The starting design is an 84-residue minibinder that lays its third helix, the following loop and its fourth helix against a tail fiber assembly protein from the Citrobacter freundii complex. All structures and binding effects here are computed predictions, and none is an experimental finding.

Target sequence: MDSQFYWSPSLGGFLLASDKQIRLESSTWPADAVEINDAVAATFMSKPAVGQVLGNVNGEPAWVDAYQAGLPRDIDRQNRINTATQYIDSMQWRDKALTGRLGENDLKKYGQWIDYIDELKALDIAEPVTWPYMPE

Starting design: SRRLTPRLRREFRAILRGEYYFPDEEEAEYILTALYELRRSGDISRKTLFIIRDAIMRLAKRQLDSVPPLYALPEELRRRYLRR

Structure prediction before any mutation:
Amino acid sequence: MDSQFYWSPSLGGFLLASDKQIRLESSTWPADAVEINDAVAATFMSKPAVGQVLGNVNGEPAWVDAYQAGLPRDIDRQNRINTATQYIDSMQWRDKALTGRLGENDLKKYGQWIDYIDELKALDIAEPVTWPYMPE
Amino acid sequence: SRRLTPRLRREFRAILRGEYYFPDEEEAEYILTALYELRRSGDISRKTLFIIRDAIMRLAKRQLDSVPPLYALPEELRRRYLRR
Repeated sequence: MDSQFYWSPSLGGFLLASDKQIRLESSTWPADAVEINDAVAATFMSKPAVGQVLGNVNGEPAWVDAYQAGLPRDIDRQNRINTATQYIDSMQWRDKALTGRLGENDLKKYGQWIDYIDELKALDIAEPVTWPYMPE
Repeated sequence: SRRLTPRLRREFRAILRGEYYFPDEEEAEYILTALYELRRSGDISRKTLFIIRDAIMRLAKRQLDSVPPLYALPEELRRRYLRR
């Protein structure tokens, strides 16, 4: 086998064959690493099609539907954080609070949106996620 | 070491905690290059190199449209040969 690459299902990624000896010496070589040919590696190191992500099927790299893989939860989380941040910015709540121009009702809403962002950041996305509801 | 800046230490800690967000593939490649520079200079162990590299790959795979090519990750070493 003259493969330049290995695939590790547990890593969810590729390894260089030229690193194998050094990784074994430092105990960082995944036990589940399998050789793959260069054409397979080249295919799955390229950009996925829309709606797909790199996954593992029967110990081999494969394009999988993002919905079925449960991926990408960290991207979904970041998109939700970005949306909330953009909404807070558009309402100018920070500047209004700093200048004493934010009314009691809007101050409560601002706090709810900050709590929502904090909840998103605190999610353990290594597990299946129940997304907190966006404030009204 | 001058190569292990306070910024890189903070970024590596965030990466290891799974809390880092890559803005693009070029930042991931920059961080990987800096990581290999630290190994080449002896500022980090081989074990530390591969632990952080693998954490970068896990995050990049989940966050970016494409995973940085593994064969490009040792590119610093190839750049030494290509510059000849």

On helix 3, the binder's F50 rests against target D19, I22, R23 and T28, flanked by salt bridges from R46 to target E25 and from D54 to target R23. Binder R53 and K61 hydrogen bond to the backbone of target strand residues F14 and G12, respectively. Further along, the loop's D65 meets target K47, while Y71 and P74 of helix 4 lie on target M45 and L16. Each candidate is made from the working design, the best so far, and compared with it.

The first candidate changes K to R at position 47 and R to K at position 58, both on helix 3, and underperforms in silico. Binder K47 only grazes target S26 and T28, whereas arginine hydrogen bonds to the backbone of target S26 and S27. Position 58 brushes target L11 either way. These contacts do not explain the decline, and the starting design stays.

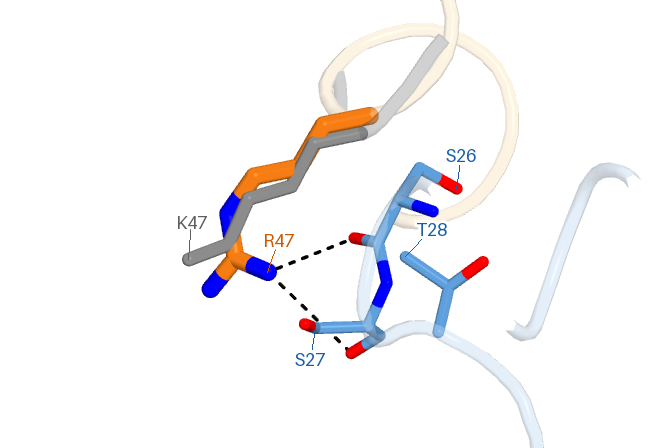
K to R at position 47 beside target S26, S27 and T28, with the old side chain gray, the new one orange and target residues blue. Dashes in these pictures mark polar contacts in a single prediction; only those that persist from model to model count as bonds in the text.

With F to M at position 50 and R to E at position 62, predicted binding is far weaker. The variant cannot be placed on the target with confidence. Methionine replaces a broad, well-contacted ring with a flexible chain, while glutamate reverses a charge at the fringe of target L71, D74 and I75. Lost packing or repulsion from target D74 could each contribute.

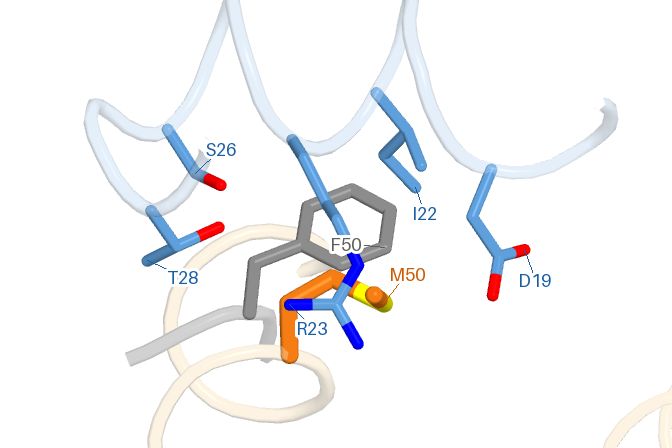
F to M at position 50, with target D19, I22, R23, S26 and T28.

Changing D to E at position 54 gives a much poorer predicted binder. The aspartate sits against target L11 and pairs with target R23; with glutamate, no reliable binding arrangement emerges. Since the charge is the same, the likely problem is reach: one extra methylene may push the carboxylate out of position.

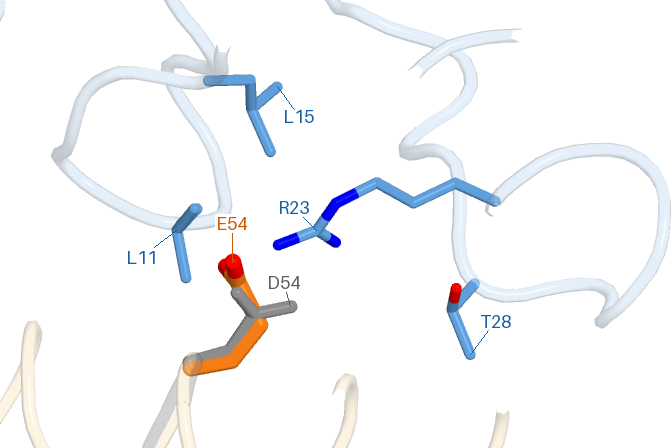
D to E at position 54, overlaid on the earlier pose, with target L11, L15, R23 and T28.

Next comes F to K at position 50, which underperforms by a wide margin in silico and leaves the binder's placement uncertain. Lysine gives up the flat surface that covers target D19, I22, R23 and T28. It also brings a positive charge toward target R23, which may outweigh any attraction to target D19.

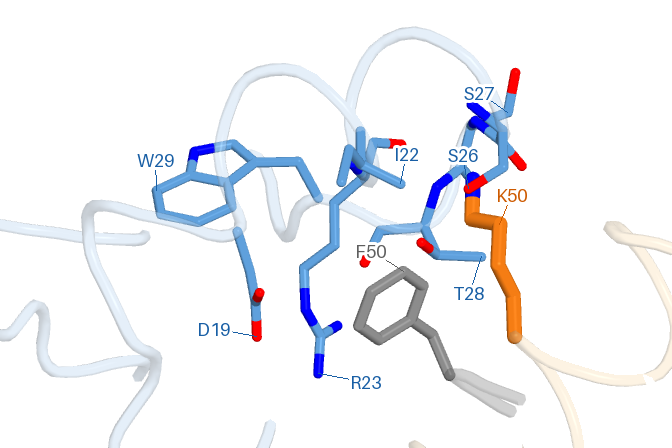
F to K at position 50, overlaid on the earlier pose, with target D19, I22, R23, S26, S27, T28 and W29.

Predicted binding is stronger with K to L at position 61, on helix 3. The lysine's contact and backbone hydrogen bond with target G12 give way to leucine packing against target F14 and L54. An uncharged side chain plausibly suits these greasy neighbors better. In the loop, binder D65 gains a backbone-to-backbone hydrogen bond with target K47, and V67 settles onto target M45. This becomes the working design.

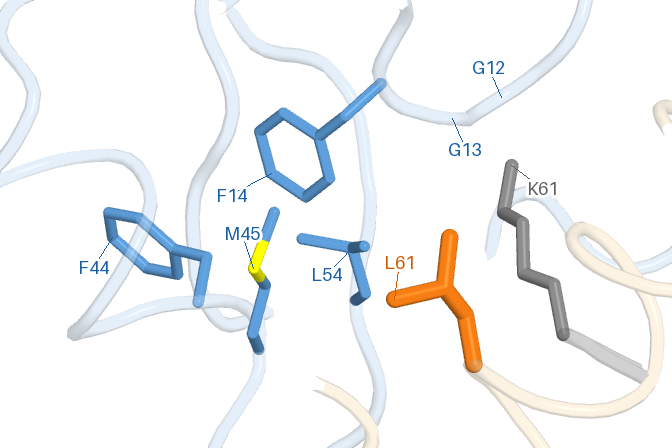
K to L at position 61, with target G12, G13, F14, F44, M45 and L54.

A candidate with P to A at position 68, on helix 4, outperforms the working design in silico. Proline lies against target M45 and alanine hardly reaches it, so direct contact does not account for the gain. Releasing proline's backbone constraint may help the helix or its preceding loop settle. A68 is carried forward alongside L61.

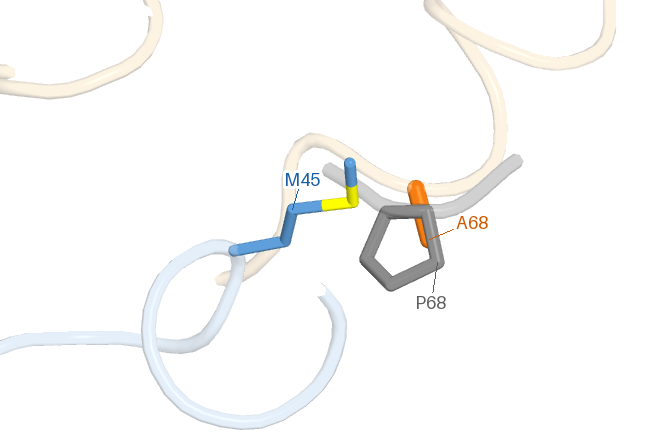
P to A at position 68, with target M45.

Substituting F to L at position 50 weakens predicted binding. Leucine still meets target R23 but lets go of target D19, I22 and T28. Binder R53 and R78 gain salt bridges to target D19, without making up the difference. Being hydrophobic seems insufficient here, and the site probably needs the breadth of a ring.

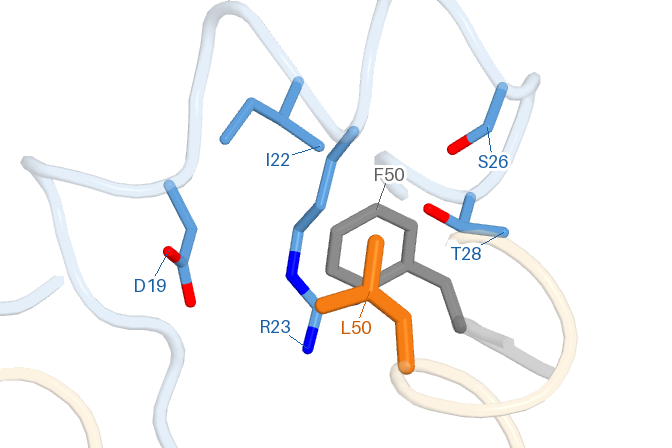
F to L at position 50, with target D19, I22, R23, S26 and T28.

The substitution R to V at position 53 makes a far poorer predicted binder, with no dependable fit to the target. In the working design this arginine is notable only for lying near the like charge of target R23, so its contacts do not explain the result. Its long reach may matter, given its hydrogen bond to target F14 in the starting design. Beta-branched valine may also sit poorly in helix 3.

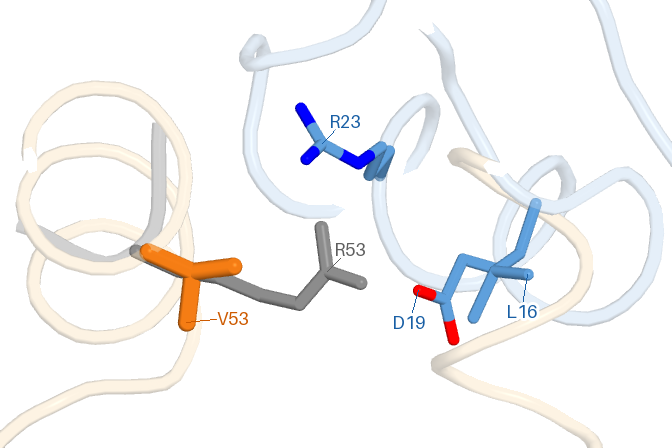
R to V at position 53, overlaid on the earlier pose, with target L16, D19 and R23.

With L to A at position 61, predicted binding is about the same. Alanine only skims target L54, where leucine makes solid contact, and a salt bridge between binder D65 and target K47 disappears. This tolerance suggests that the earlier gain here owes more to removing lysine than to leucine's bulk. The working design keeps L61.

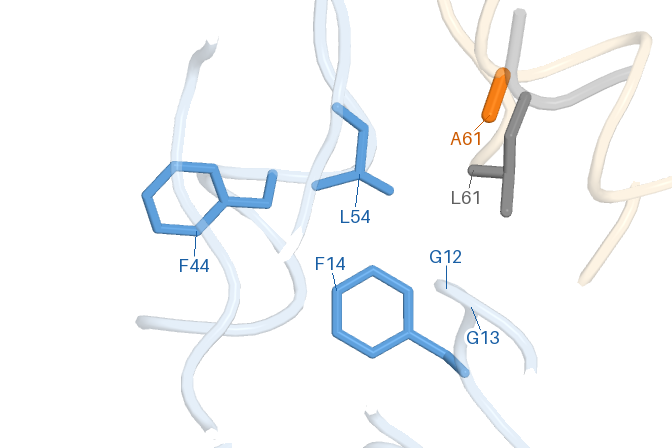
L to A at position 61, with target G12, G13, F14, F44 and L54.

Changing K to P at position 47 underperforms in silico. In the working design the lysine lies on target T28; proline meets target S26 instead, and binder R46 loses its salt bridge to target E25. Proline has no backbone NH and may distort this stretch of helix 3.

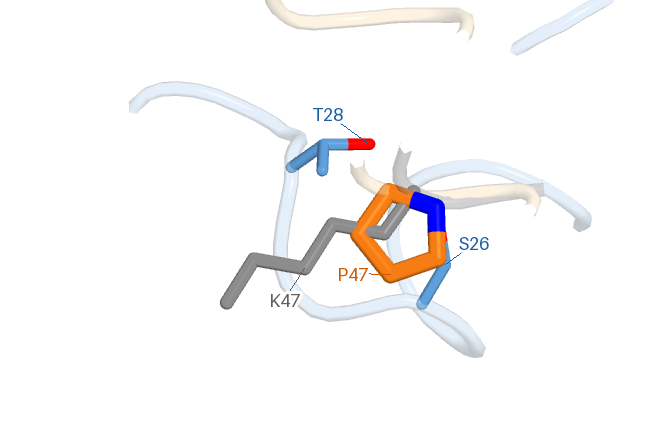
K to P at position 47, with target S26 and T28.

In the loop, V to Q at position 67 yields a poorer predicted binder. Valine engages target M45 through both packing and a backbone-to-backbone hydrogen bond. Glutamine keeps only a glancing contact, and the binder moves on the target. A longer, polar side chain seems ill suited to this close approach to methionine.

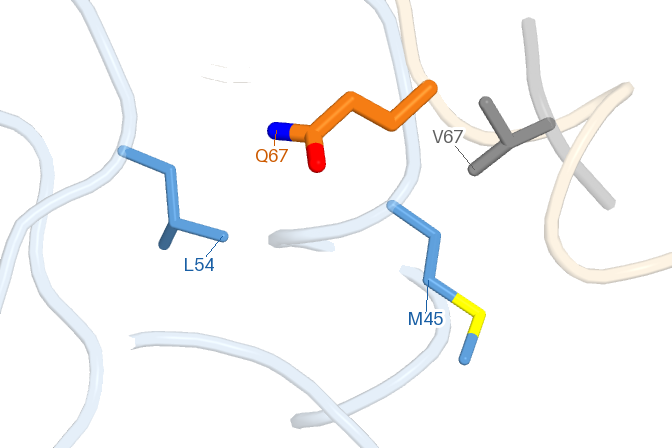
V to Q at position 67, with target M45 and L54.

Combining R to A at position 53 with Y to P at position 71 makes predicted binding much weaker. In the working design, Y71 nestles among target F5, F14, L16 and M45 and hydrogen bonds to the F14 backbone. Proline retains only target L16, and A53 makes no lasting contact. The binder shifts, detaching L61 from target L54 and breaking the hydrogen bond and salt bridge from D65 to target K47. Losing the ring is a plausible cause, but position 53 may share the responsibility.

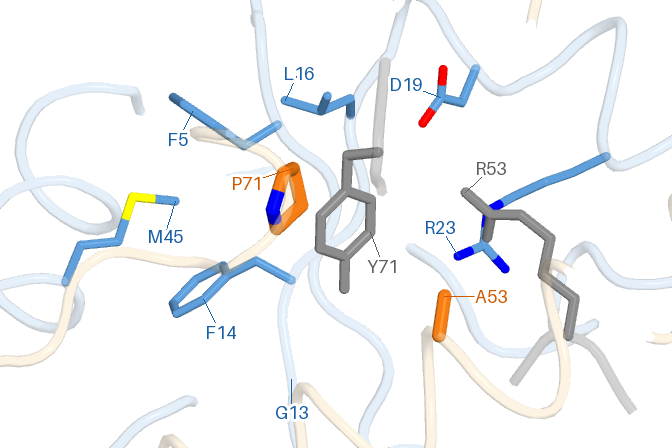
Y to P at position 71 and R to A at position 53, with target F5, G13, F14, L16, D19, R23 and M45.

Another pairing, E to D at position 19 and Y to R at position 71, heavily underperforms in silico. The binder's position 19, in a loop, has no consistent target contact with either acid. R71 reaches only target M45, abandoning the rest of the hydrophobic patch. As the binder moves, D65 loses its hold on target K47, though R78 gains a salt bridge to target D19. Arginine looks like a poor match for this patch, but its effect is not isolated.

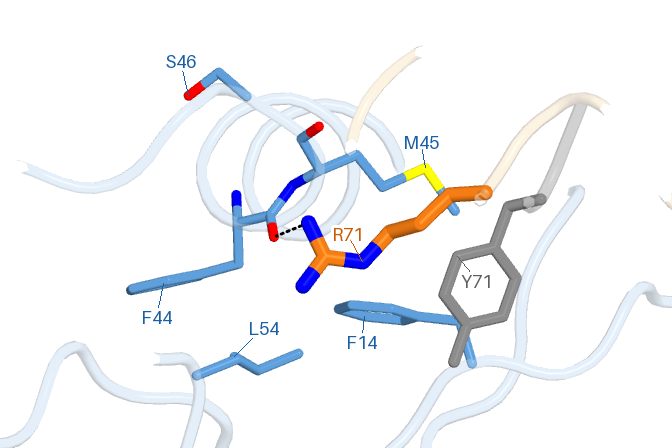
Y to R at position 71, with the old binder overlaid on the new pose and target F14, F44, M45, S46 and L54 drawn.

On its own, E to L at position 19 gives weaker predicted binding and a shifted pose. Neither side chain stays in touch with the target, so the contacts offer no explanation. The result cautions against assuming that a position outside the interface is free to change.

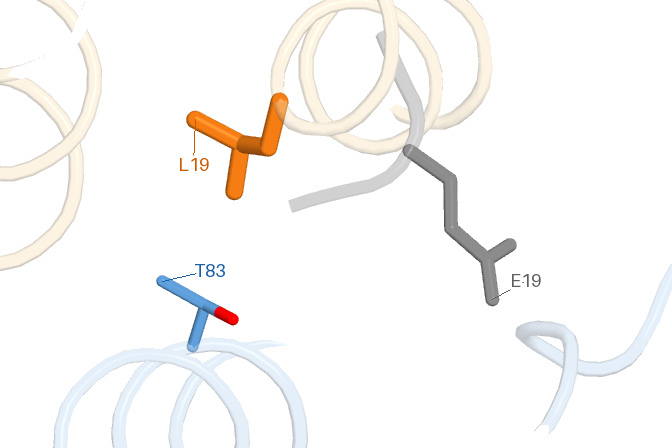
E to L at position 19, with the old binder overlaid on the new pose and target T83 drawn.

The candidate carrying F to Y at position 50 and V to H at position 67 is a much poorer predicted binder. Tyrosine keeps phenylalanine's neighbors, and histidine keeps the packing and backbone bond with target M45. Yet the binder moves, losing the backbone bond from D65 to target K47 and the contact of P74 with target L16. Binder E75 now hydrogen bonds to target S18 and approaches the like-charged target D19, with which R78 forms a salt bridge. Either the added hydroxyl or the larger loop residue could be driving the shift.

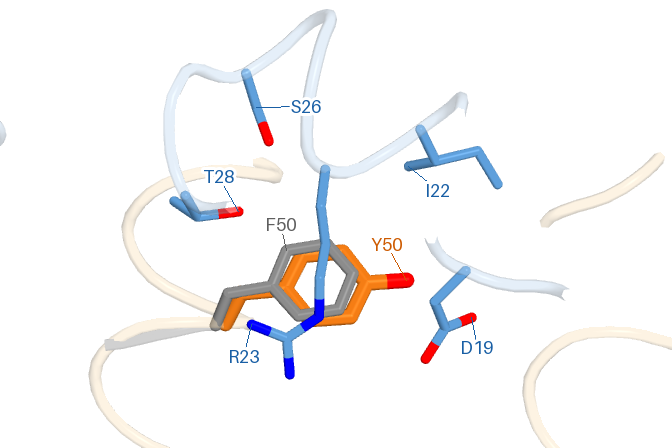
F to Y at position 50, with the old binder overlaid on the new pose and target D19, I22, R23, S26 and T28 drawn.

With V to I at position 67, the candidate underperforms the working design in silico. Isoleucine preserves both interactions with target M45, but binder P74 comes away from target L16. Even one extra carbon may be enough to alter how helix 4 sits.

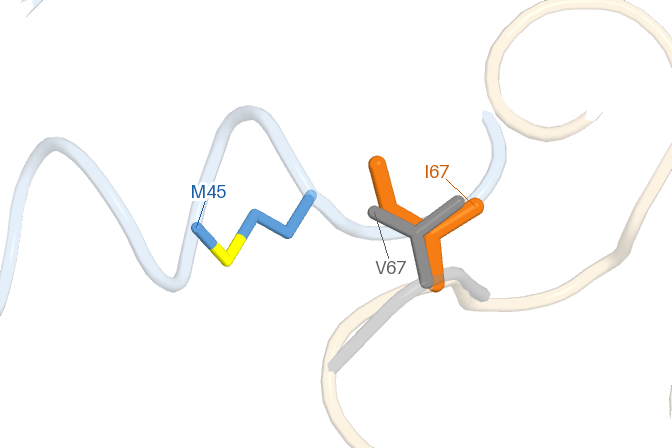
V to I at position 67, with target M45.

Predicted binding is weaker after K to Q at position 47. Both side chains rest on target T28, so the contacts leave this unexplained. Lost charge cannot be the whole story at this position, since the candidate with arginine also falls short, albeit with a second substitution.

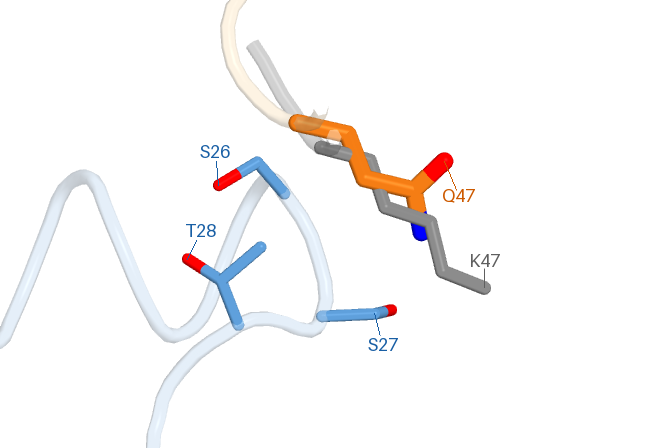
K to Q at position 47, with target S26, S27 and T28.

Together, R to A at position 46 and F to W at position 50 make a better predicted binder. Alanine surrenders arginine's packing on target I22 and salt bridge to target E25, and just brushes target S26. Tryptophan covers target D19, R23 and T28, though not I22. Binder R53 regains its hydrogen bond to the target F14 backbone and L61 adds contacts with target G13 and M45, while the D65 salt bridge to target K47 and the P74 contact with target L16 are lost. The larger ring may seat helix 3 better, perhaps with alanine making room, but neither substitution can be credited alone. Both are kept.

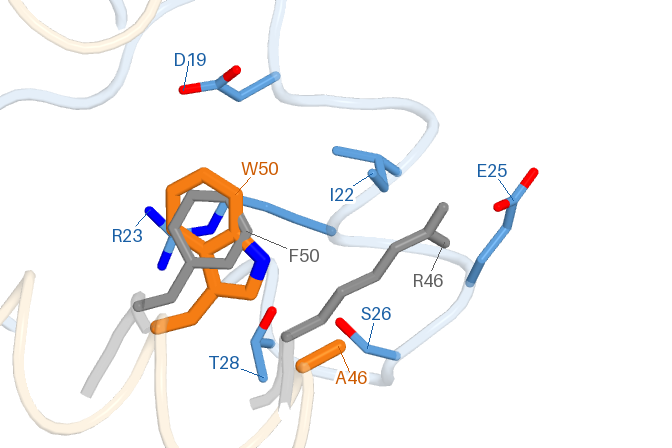
F to W at position 50 and R to A at position 46, with target D19, I22, R23, E25, S26 and T28.

That candidate is the best overall, carrying A46, W50, L61 and A68. Its predicted binding is far stronger than the starting design's, and its interface is modelled with confidence.

Final design: SRRLTPRLRREFRAILRGEYYFPDEEEAEYILTALYELRRSGDISAKTLWIIRDAIMRLALRQLDSVAPLYALPEELRRRYLRR

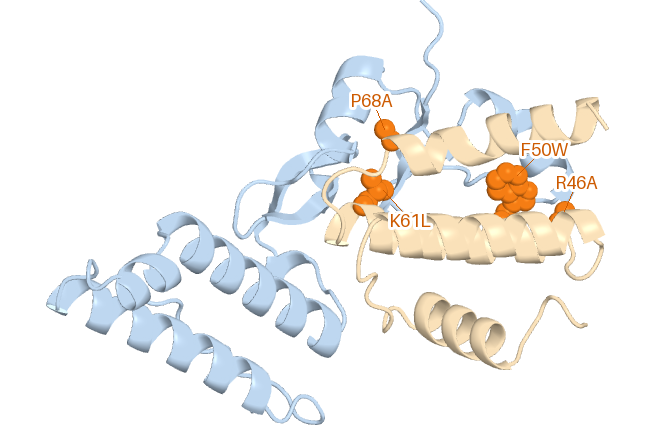
The whole final complex, with the target pale blue, the binder pale orange and side chains that differ from the start as orange spheres.

For this target, the predictions favor an aromatic ring at each of two sites. Binder position 50 wants a broad face over target D19, R23 and T28: phenylalanine, or tryptophan paired with A46. Leucine and lysine do worse there, as do the combinations containing methionine or tyrosine. Position 71 is best left as tyrosine, which fits among target F5, F14, L16 and M45 and bonds to the F14 backbone, though its replacements appear only in pairs.

Around those rings, the predictions favor short, acidic D54 against target R23, long R53 reaching the target strand, and K47 over target T28. Position 61 prefers a nonpolar residue, leucine or alanine, near target L54. The loop does best with compact V67 on target M45 and its backbone bonded to target M45 and K47, followed by alanine at position 68. In the final model, binder R62 also bonds to the backbone of target G12 and L54, Q63 meets target I75, and R78 pairs with target D19, though none of these is varied alone.

The modelled outcomes argue against charged side chains on the hydrophobic patches, proline at positions 47, 68 and 71, and extra bulk at 54 or 67, even when the change looks conservative.